User: The target is NIF3 (NGG1p interacting factor), a bacterial protein, and the binder is a nanobody.
Target sequence: MFVICFYVPKAKSAQVKEAMFQAGAGQIGLYSHCAFEVQGVGQFKPLTGSMPAIGQIDSLEYVEEVKVEMACQSEKIHEVISAMKAAHPYEEVAFHIIRSVDLSED
Starting nanobody: QVKLQQSGGGLVQPGGSLRLSCAASESISDDDLLGWYRQAPGNQRELVATILFGEITDYADSVKGRFTISRDNAKNTVYLQMNNLEPGDTAVYYCNLFPLYSSKSDPPYWGQGTQVTVSS

Modelled complex:
Amino acid sequence: MFVICFYVPKAKSAQVKEAMFQAGAGQIGLYSHCAFEVQGVGQFKPLTGSMPAIGQIDSLEYVEEVKVEMACQSEKIHEVISAMKAAHPYEEVAFHIIRSVDLSED
Amino acid sequence: QVKLQQSGGGLVQPGGSLRLSCAASESISDDDLLGWYRQAPGNQRELVATILFGEITDYADSVKGRFTISRDNAKNTVYLQMNNLEPGDTAVYYCNLFPLYSSKSDPPYWGQGTQVTVSS
Repeated sequence: MFVICFYVPKAKSAQVKEAMFQAGAGQIGLYSHCAFEVQGVGQFKPLTGSMPAIGQIDSLEYVEEVKVEMACQSEKIHEVISAMKAAHPYEEVAFHIIRSVDLSED
Repeated sequence: QVKLQQSGGGLVQPGGSLRLSCAASESISDDDLLGWYRQAPGNQRELVATILFGEITDYADSVKGRFTISRDNAKNTVYLQMNNLEPGDTAVYYCNLFPLYSSKSDPPYWGQGTQVTVSS
């Protein structure tokens, strides 16, 4: 099992989560639409050769966003990541995939 | 743009074996999700096997224990070893490379397809 962690503007979080749920993420036992969300401030510095939608080359930028976490079975990861990217407002989506150990193997 | 070149299909009797190959035109990253799909006439394309992070494999229930996905990074190639083939395995097989951390304008890449025919 994986945990998907992604970052998105607050106003767009609901649409991205819904697309991922419909693709099969956030299913834990008999519960669907399972996610955790926390508000925060992202930062980045565009480097030479980038095409930033926000900010300027070599300038440190700060953006308000939410971090969202949800569980995803390994066989669903292709569909879920595709759905996340399609619904996400940014061309380059910031996210990580973390492997979760299953202690009830077999 | 990654190009995927497939080989290794053909006609085989039930119980036989084939190995499909899919060579990528560029280096395959550990972050790439590699897979094999198949499509029989009149059916939707279905997932057969995937390999993620170079070691995490998943298989369709219909092929577990008979098929093995693997990769060779030095050759930029993904393989599907198919054993104990059955007539129900007859389909066009497609390899797929999905760069997980790419931009959304980078599509998944598909091979050209390889016919596998298992005749009774």
What is the site like?

Advisor: It spans a target helix carrying S74, H78, I81 and K85, strands carrying F2, F95, I97 and R99, and an acidic loop with E91 and E92. Numbering is sequential along each chain, with no antibody scheme. All structures and binding outcomes here are computed, and none is measured.

User: I need something at least as good as the start. Does Y101->D qualify?

Advisor: No, it is predicted to fall far short. In CDR3, Y101 packs on the target's F95 and hydrogen-bonds to the I97 backbone. The variant has no reliable pose, plausibly because a short, charged aspartate cannot replace that ring.

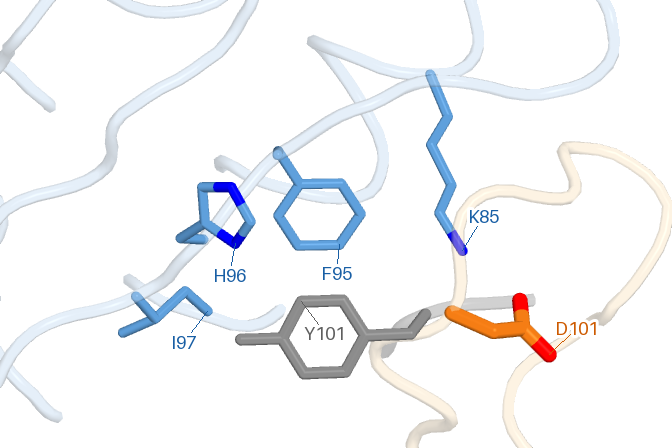
Y101->D near the target's F95 and I97, with the old side chain gray, the new one orange and target residues blue. The close-ups each come from a single predicted structure, whose polar contacts are dashed; some don't hold up in repeat predictions, and the text doesn't count them.

User: Would P108->S make binding worse or better?

Advisor: Better, by prediction, so it is carried forward. Either residue at this CDR3 position only grazes the target's H78. The binder's D58 gains a hydrogen bond to the E75 backbone while its S103 leaves E92, which does not clearly explain the gain.

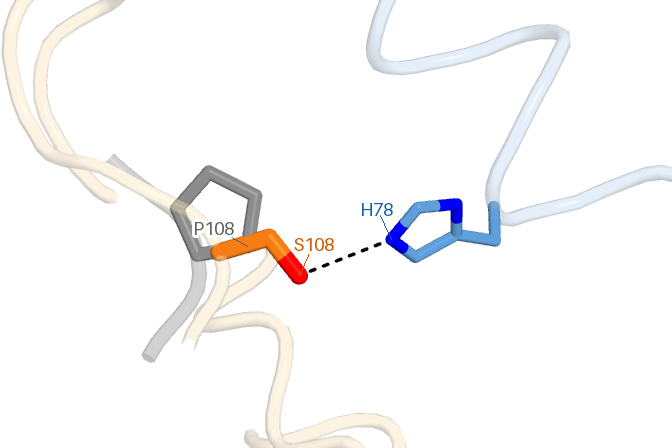
P108->S beside the target's H78.

User: What happens with T50->I?

Advisor: Predicted binding improves, and the substitution stays. In CDR2, threonine makes no steady contact, whereas isoleucine packs on the target's F2, probably extending a hydrophobic patch. The binder's L52 and F53 also reach I97, though its L100 leaves that residue. Its D58 loses both the bond to E75 and their like-charge proximity.

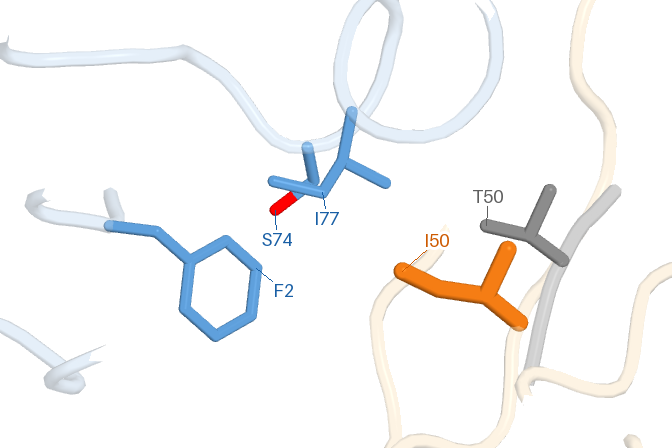
T50->I with the target's F2, S74 and I77.

User: Does S105->N weaken binding?

Advisor: No, the two are predicted to be about equivalent. In CDR3, serine hydrogen-bonds to the target's E91 through both backbone and side chain, and asparagine keeps just the side-chain bond. The best design so far retains serine.

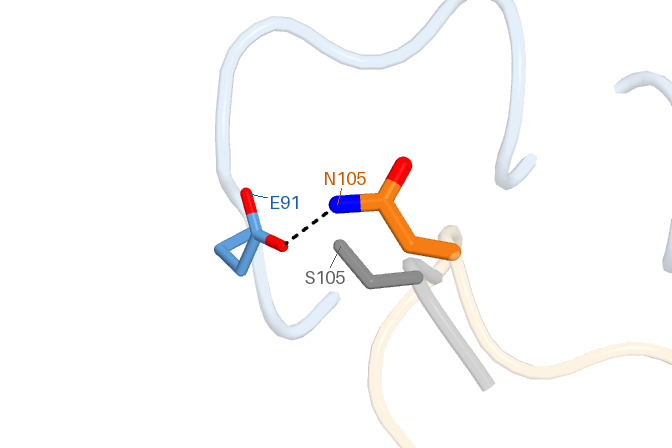
S105->N beside the target's E91.

User: Does L100->H match the best design so far?

Advisor: No, its predicted binding is weaker. This CDR3 residue trades a backbone hydrogen bond to the target's K85 for one to F95. Despite new contacts elsewhere, the binder's Y101 loses F95 and its F53 loses I97, suggesting a less favorable seating.

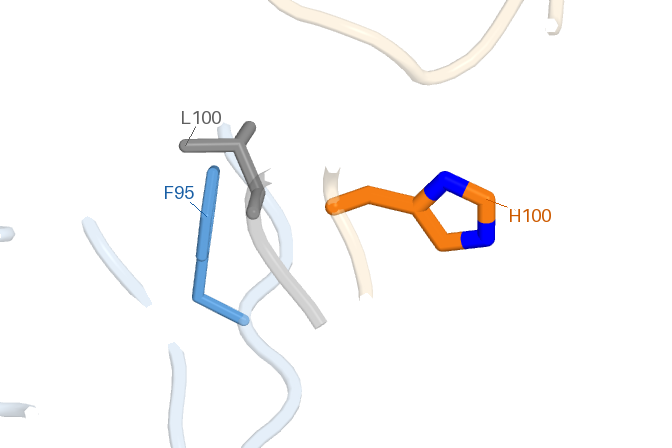
L100->H near the target's F95, with the old binder laid onto the new pose.

User: Would Y101->E + S103->Y hurt or help?

Advisor: The pair is predicted to hurt. Glutamate gives up the packing on the target's F95, while tyrosine at 103 lies against E91 and E92 but lacks serine's hydrogen bond to E91. Losing the ring at 101 may matter again, though neither substitution is isolated.

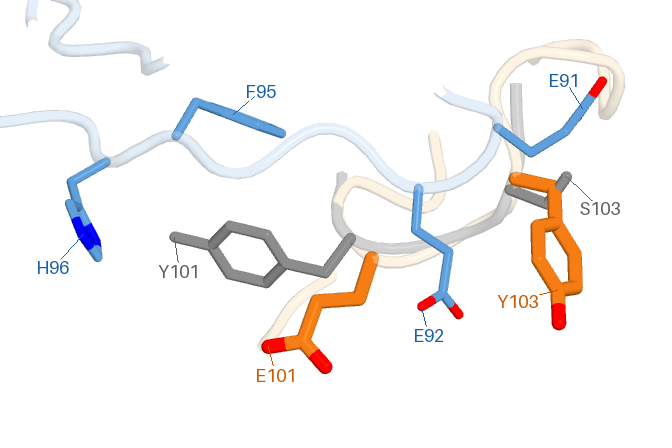
Y101->E + S103->Y with the target's E91, E92 and F95.

User: How does binding respond to L52->E + S103->I?

Advisor: It deteriorates sharply in the prediction, with no dependable pose. L52 normally packs on the target's F2 and I97, and S103 bonds to E91. A charge on that hydrophobic patch is a plausible cause, but isoleucine could contribute.

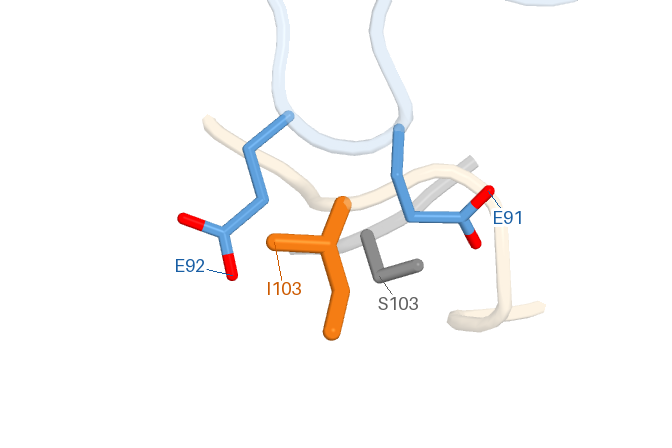
S103->I near the target's E91 and E92, with the variant laid onto the earlier design's pose.

User: Is the F53->Y + S103->P variant weaker?

Advisor: It is predicted to be much stronger, and becomes the best design so far. Tyrosine keeps the packing on the target's I97 and adds a hydrogen bond to its backbone. Proline gives up the bond to E91 but still packs there, perhaps stiffening CDR3. The binder's F98 also gains K85, and its L100 gains F95. The credit belongs to the pair.

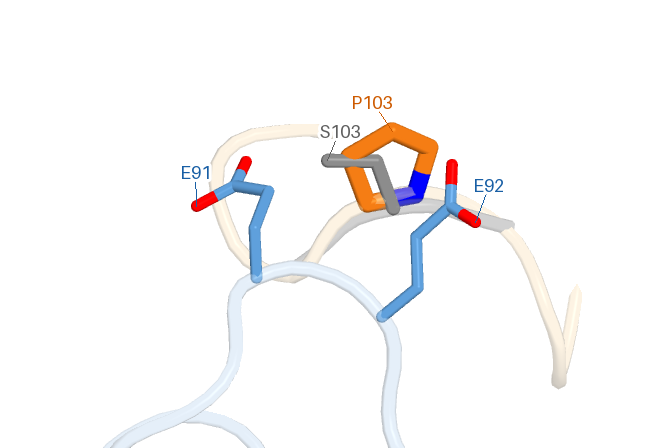
S103->P beside the target's E91 and E92.

User: On this new background, does S105->N hold up?

Advisor: Yes, it roughly matches in the prediction, though serine stays. Asparagine loses both hydrogen bonds to the target's E91, so those bonds appear dispensable.

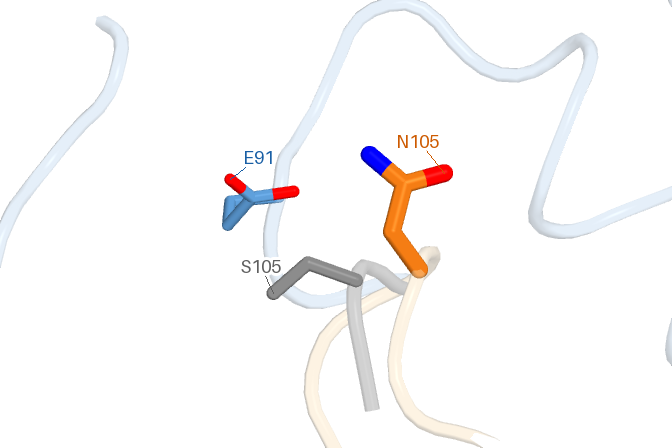
S105->N with the target's E91.

User: Would P99->V be worse or better?

Advisor: Much worse, as modelled. The backbone hydrogen bond from position 99 to the target's K85 disappears, and the neighboring F98 loses its packing on S82 and K85. Proline probably holds CDR3 in a shape that fits the helix.

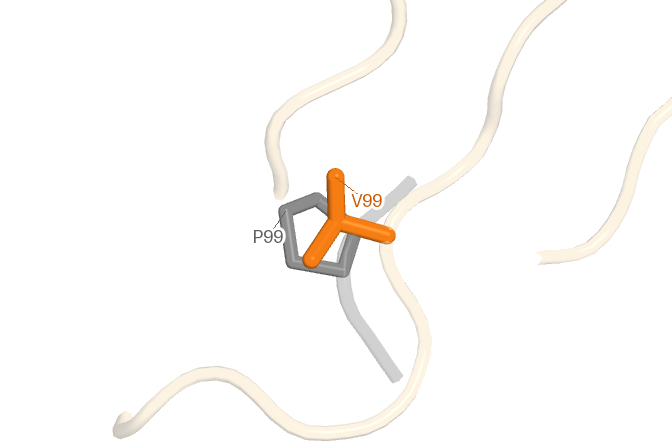
P99->V, with no target residue close enough to draw.

User: What does I56->Q + F98->R do?

Advisor: Predicted binding drops steeply, and no convincing pose emerges. In CDR2, I56 covers the target's F2 and R99, while F98 lies along H78, I81, S82 and K85. Both hydrophobic side chains become polar, and arginine may repel K85, but their effects cannot be separated.

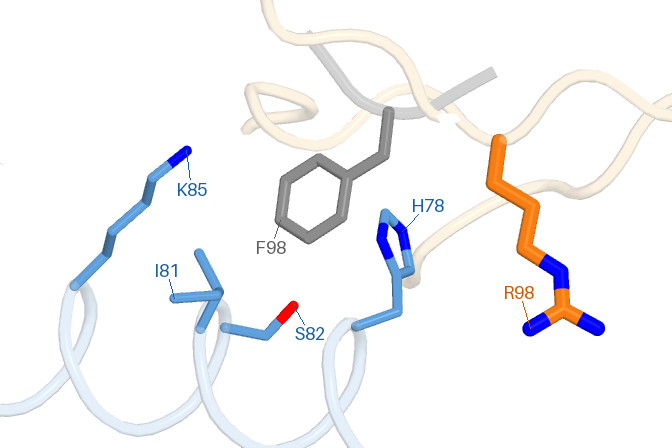
F98->R with the target's H78, I81, S82 and K85.

User: Does I50->T + S102->H weaken binding?

Advisor: Yes, greatly, according to the prediction. Threonine gives up the target's F2, consistent with the earlier gain from isoleucine. Histidine keeps the backbone hydrogen bond to K85 but loses serine's side-chain bond, so both may cost something.

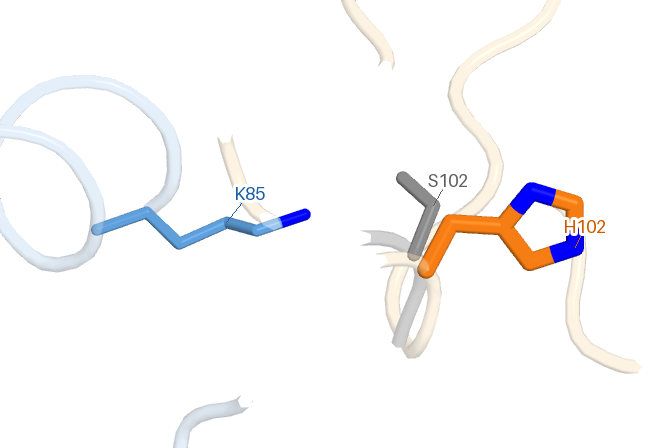
S102->H beside the target's K85.

User: Is Y53->S at least as good as the best design so far?

Advisor: No, it is predicted to fall well short. Serine loses both the packing and the hydrogen bond at the target's I97, and the binder's L52 comes away from F2 and I97. A hydroxyl without the ring's reach and bulk seems insufficient.

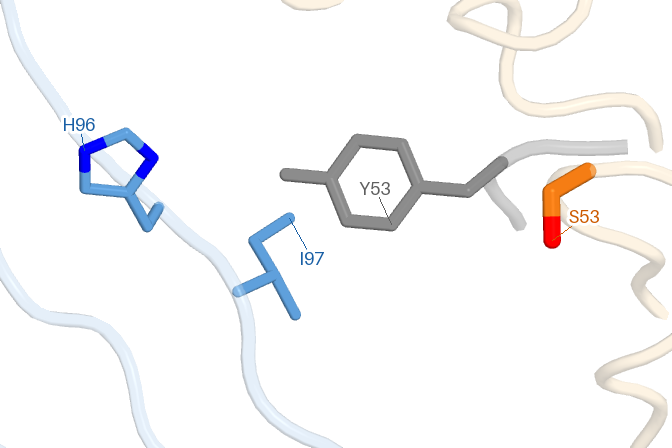
Y53->S near the target's H96 and I97.

User: Would L33->F + Y101->F help or hurt?

Advisor: It is expected to hurt badly. In CDR1, leucine only brushes the target's I77 and H78, while phenylalanine packs on both, plus F2 and I97. F101 keeps its packing on F95 but loses tyrosine's bond to that residue's backbone. The missing hydroxyl or crowding at 33 could outweigh the added contacts.

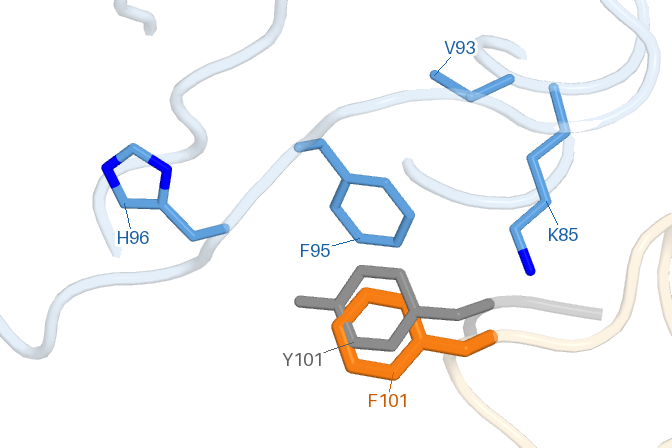
Y101->F with the target's K85, V93, F95 and H96.

User: What happens with L33->E + L100->I?

Advisor: Modelled binding deteriorates heavily, leaving no trustworthy pose. Glutamate brings a charge near the target's I77, and isoleucine's branching may disturb how the binder's L100 bonds to K85 and packs on F95. Either could be responsible.

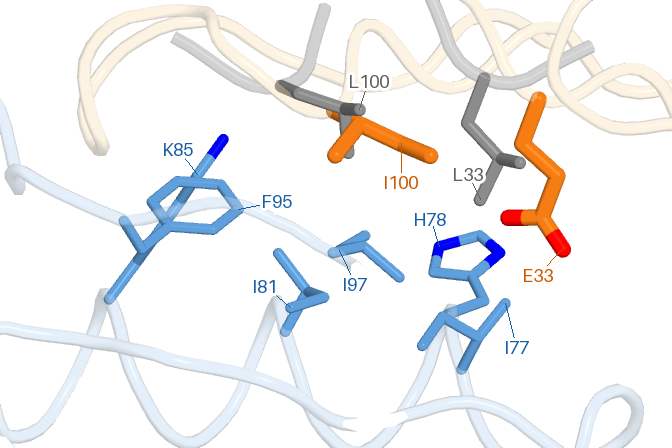
L33->E + L100->I with the target's I77, H78, K85 and F95.

User: Does I50->L + L100->P make a weaker binder?

Advisor: Yes, a far weaker one in the prediction. Leucine keeps the target's F2 and adds S74, and proline keeps K85 and F95, so their own contacts do not explain it. The fit may shift, since the binder's Y53, N96 and F98 lose contacts with I97, H78 and S82, respectively.

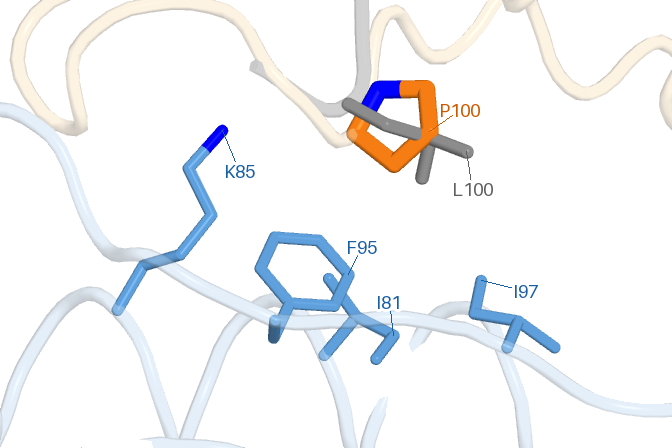
L100->P with the target's I81, K85, F95 and I97.

User: Which design is best overall?

Advisor: The one carrying T50->I + F53->Y + S103->P + P108->S. It is predicted to bind far better than the start, with a confidently modelled interface.
Final sequence: QVKLQQSGGGLVQPGGSLRLSCAASESISDDDLLGWYRQAPGNQRELVAIILYGEITDYADSVKGRFTISRDNAKNTVYLQMNNLEPGDTAVYYCNLFPLYSPKSDPSYWGQGTQVTVSS

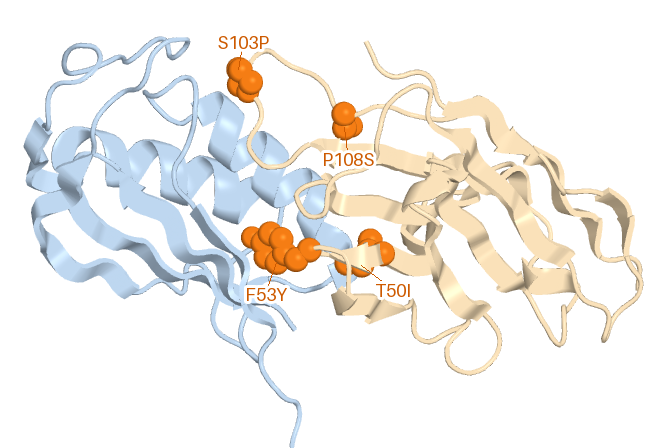
The final complex, with the target pale blue, the binder pale orange and side chains that differ from the start as orange spheres.

User: What does this target want from a binder?

Advisor: The predictions favor hydrophobic CDR2 side chains over the target's F2 and I97: the binder's I50, L52 and I56, with tyrosine at 53 both packing and bonding to the strand's backbone.

In CDR3, they favor F98 along the target's helix, P99, L100 and S102 hydrogen-bonding to K85, and Y101 against F95. The binder's K104 and P103 meet the target's E91, although proline's benefit appears only together with Y53. Serine is preferred to proline at 108 and ends up bonding to H78, while 105 accepts serine or asparagine.

They disfavor an acidic residue at 101, serine at 53, valine at 99 and histidine at 100. Charges at 33, 52 and 98 also look risky, though that evidence comes only from paired substitutions. Extra contacts alone do not guarantee better predicted binding.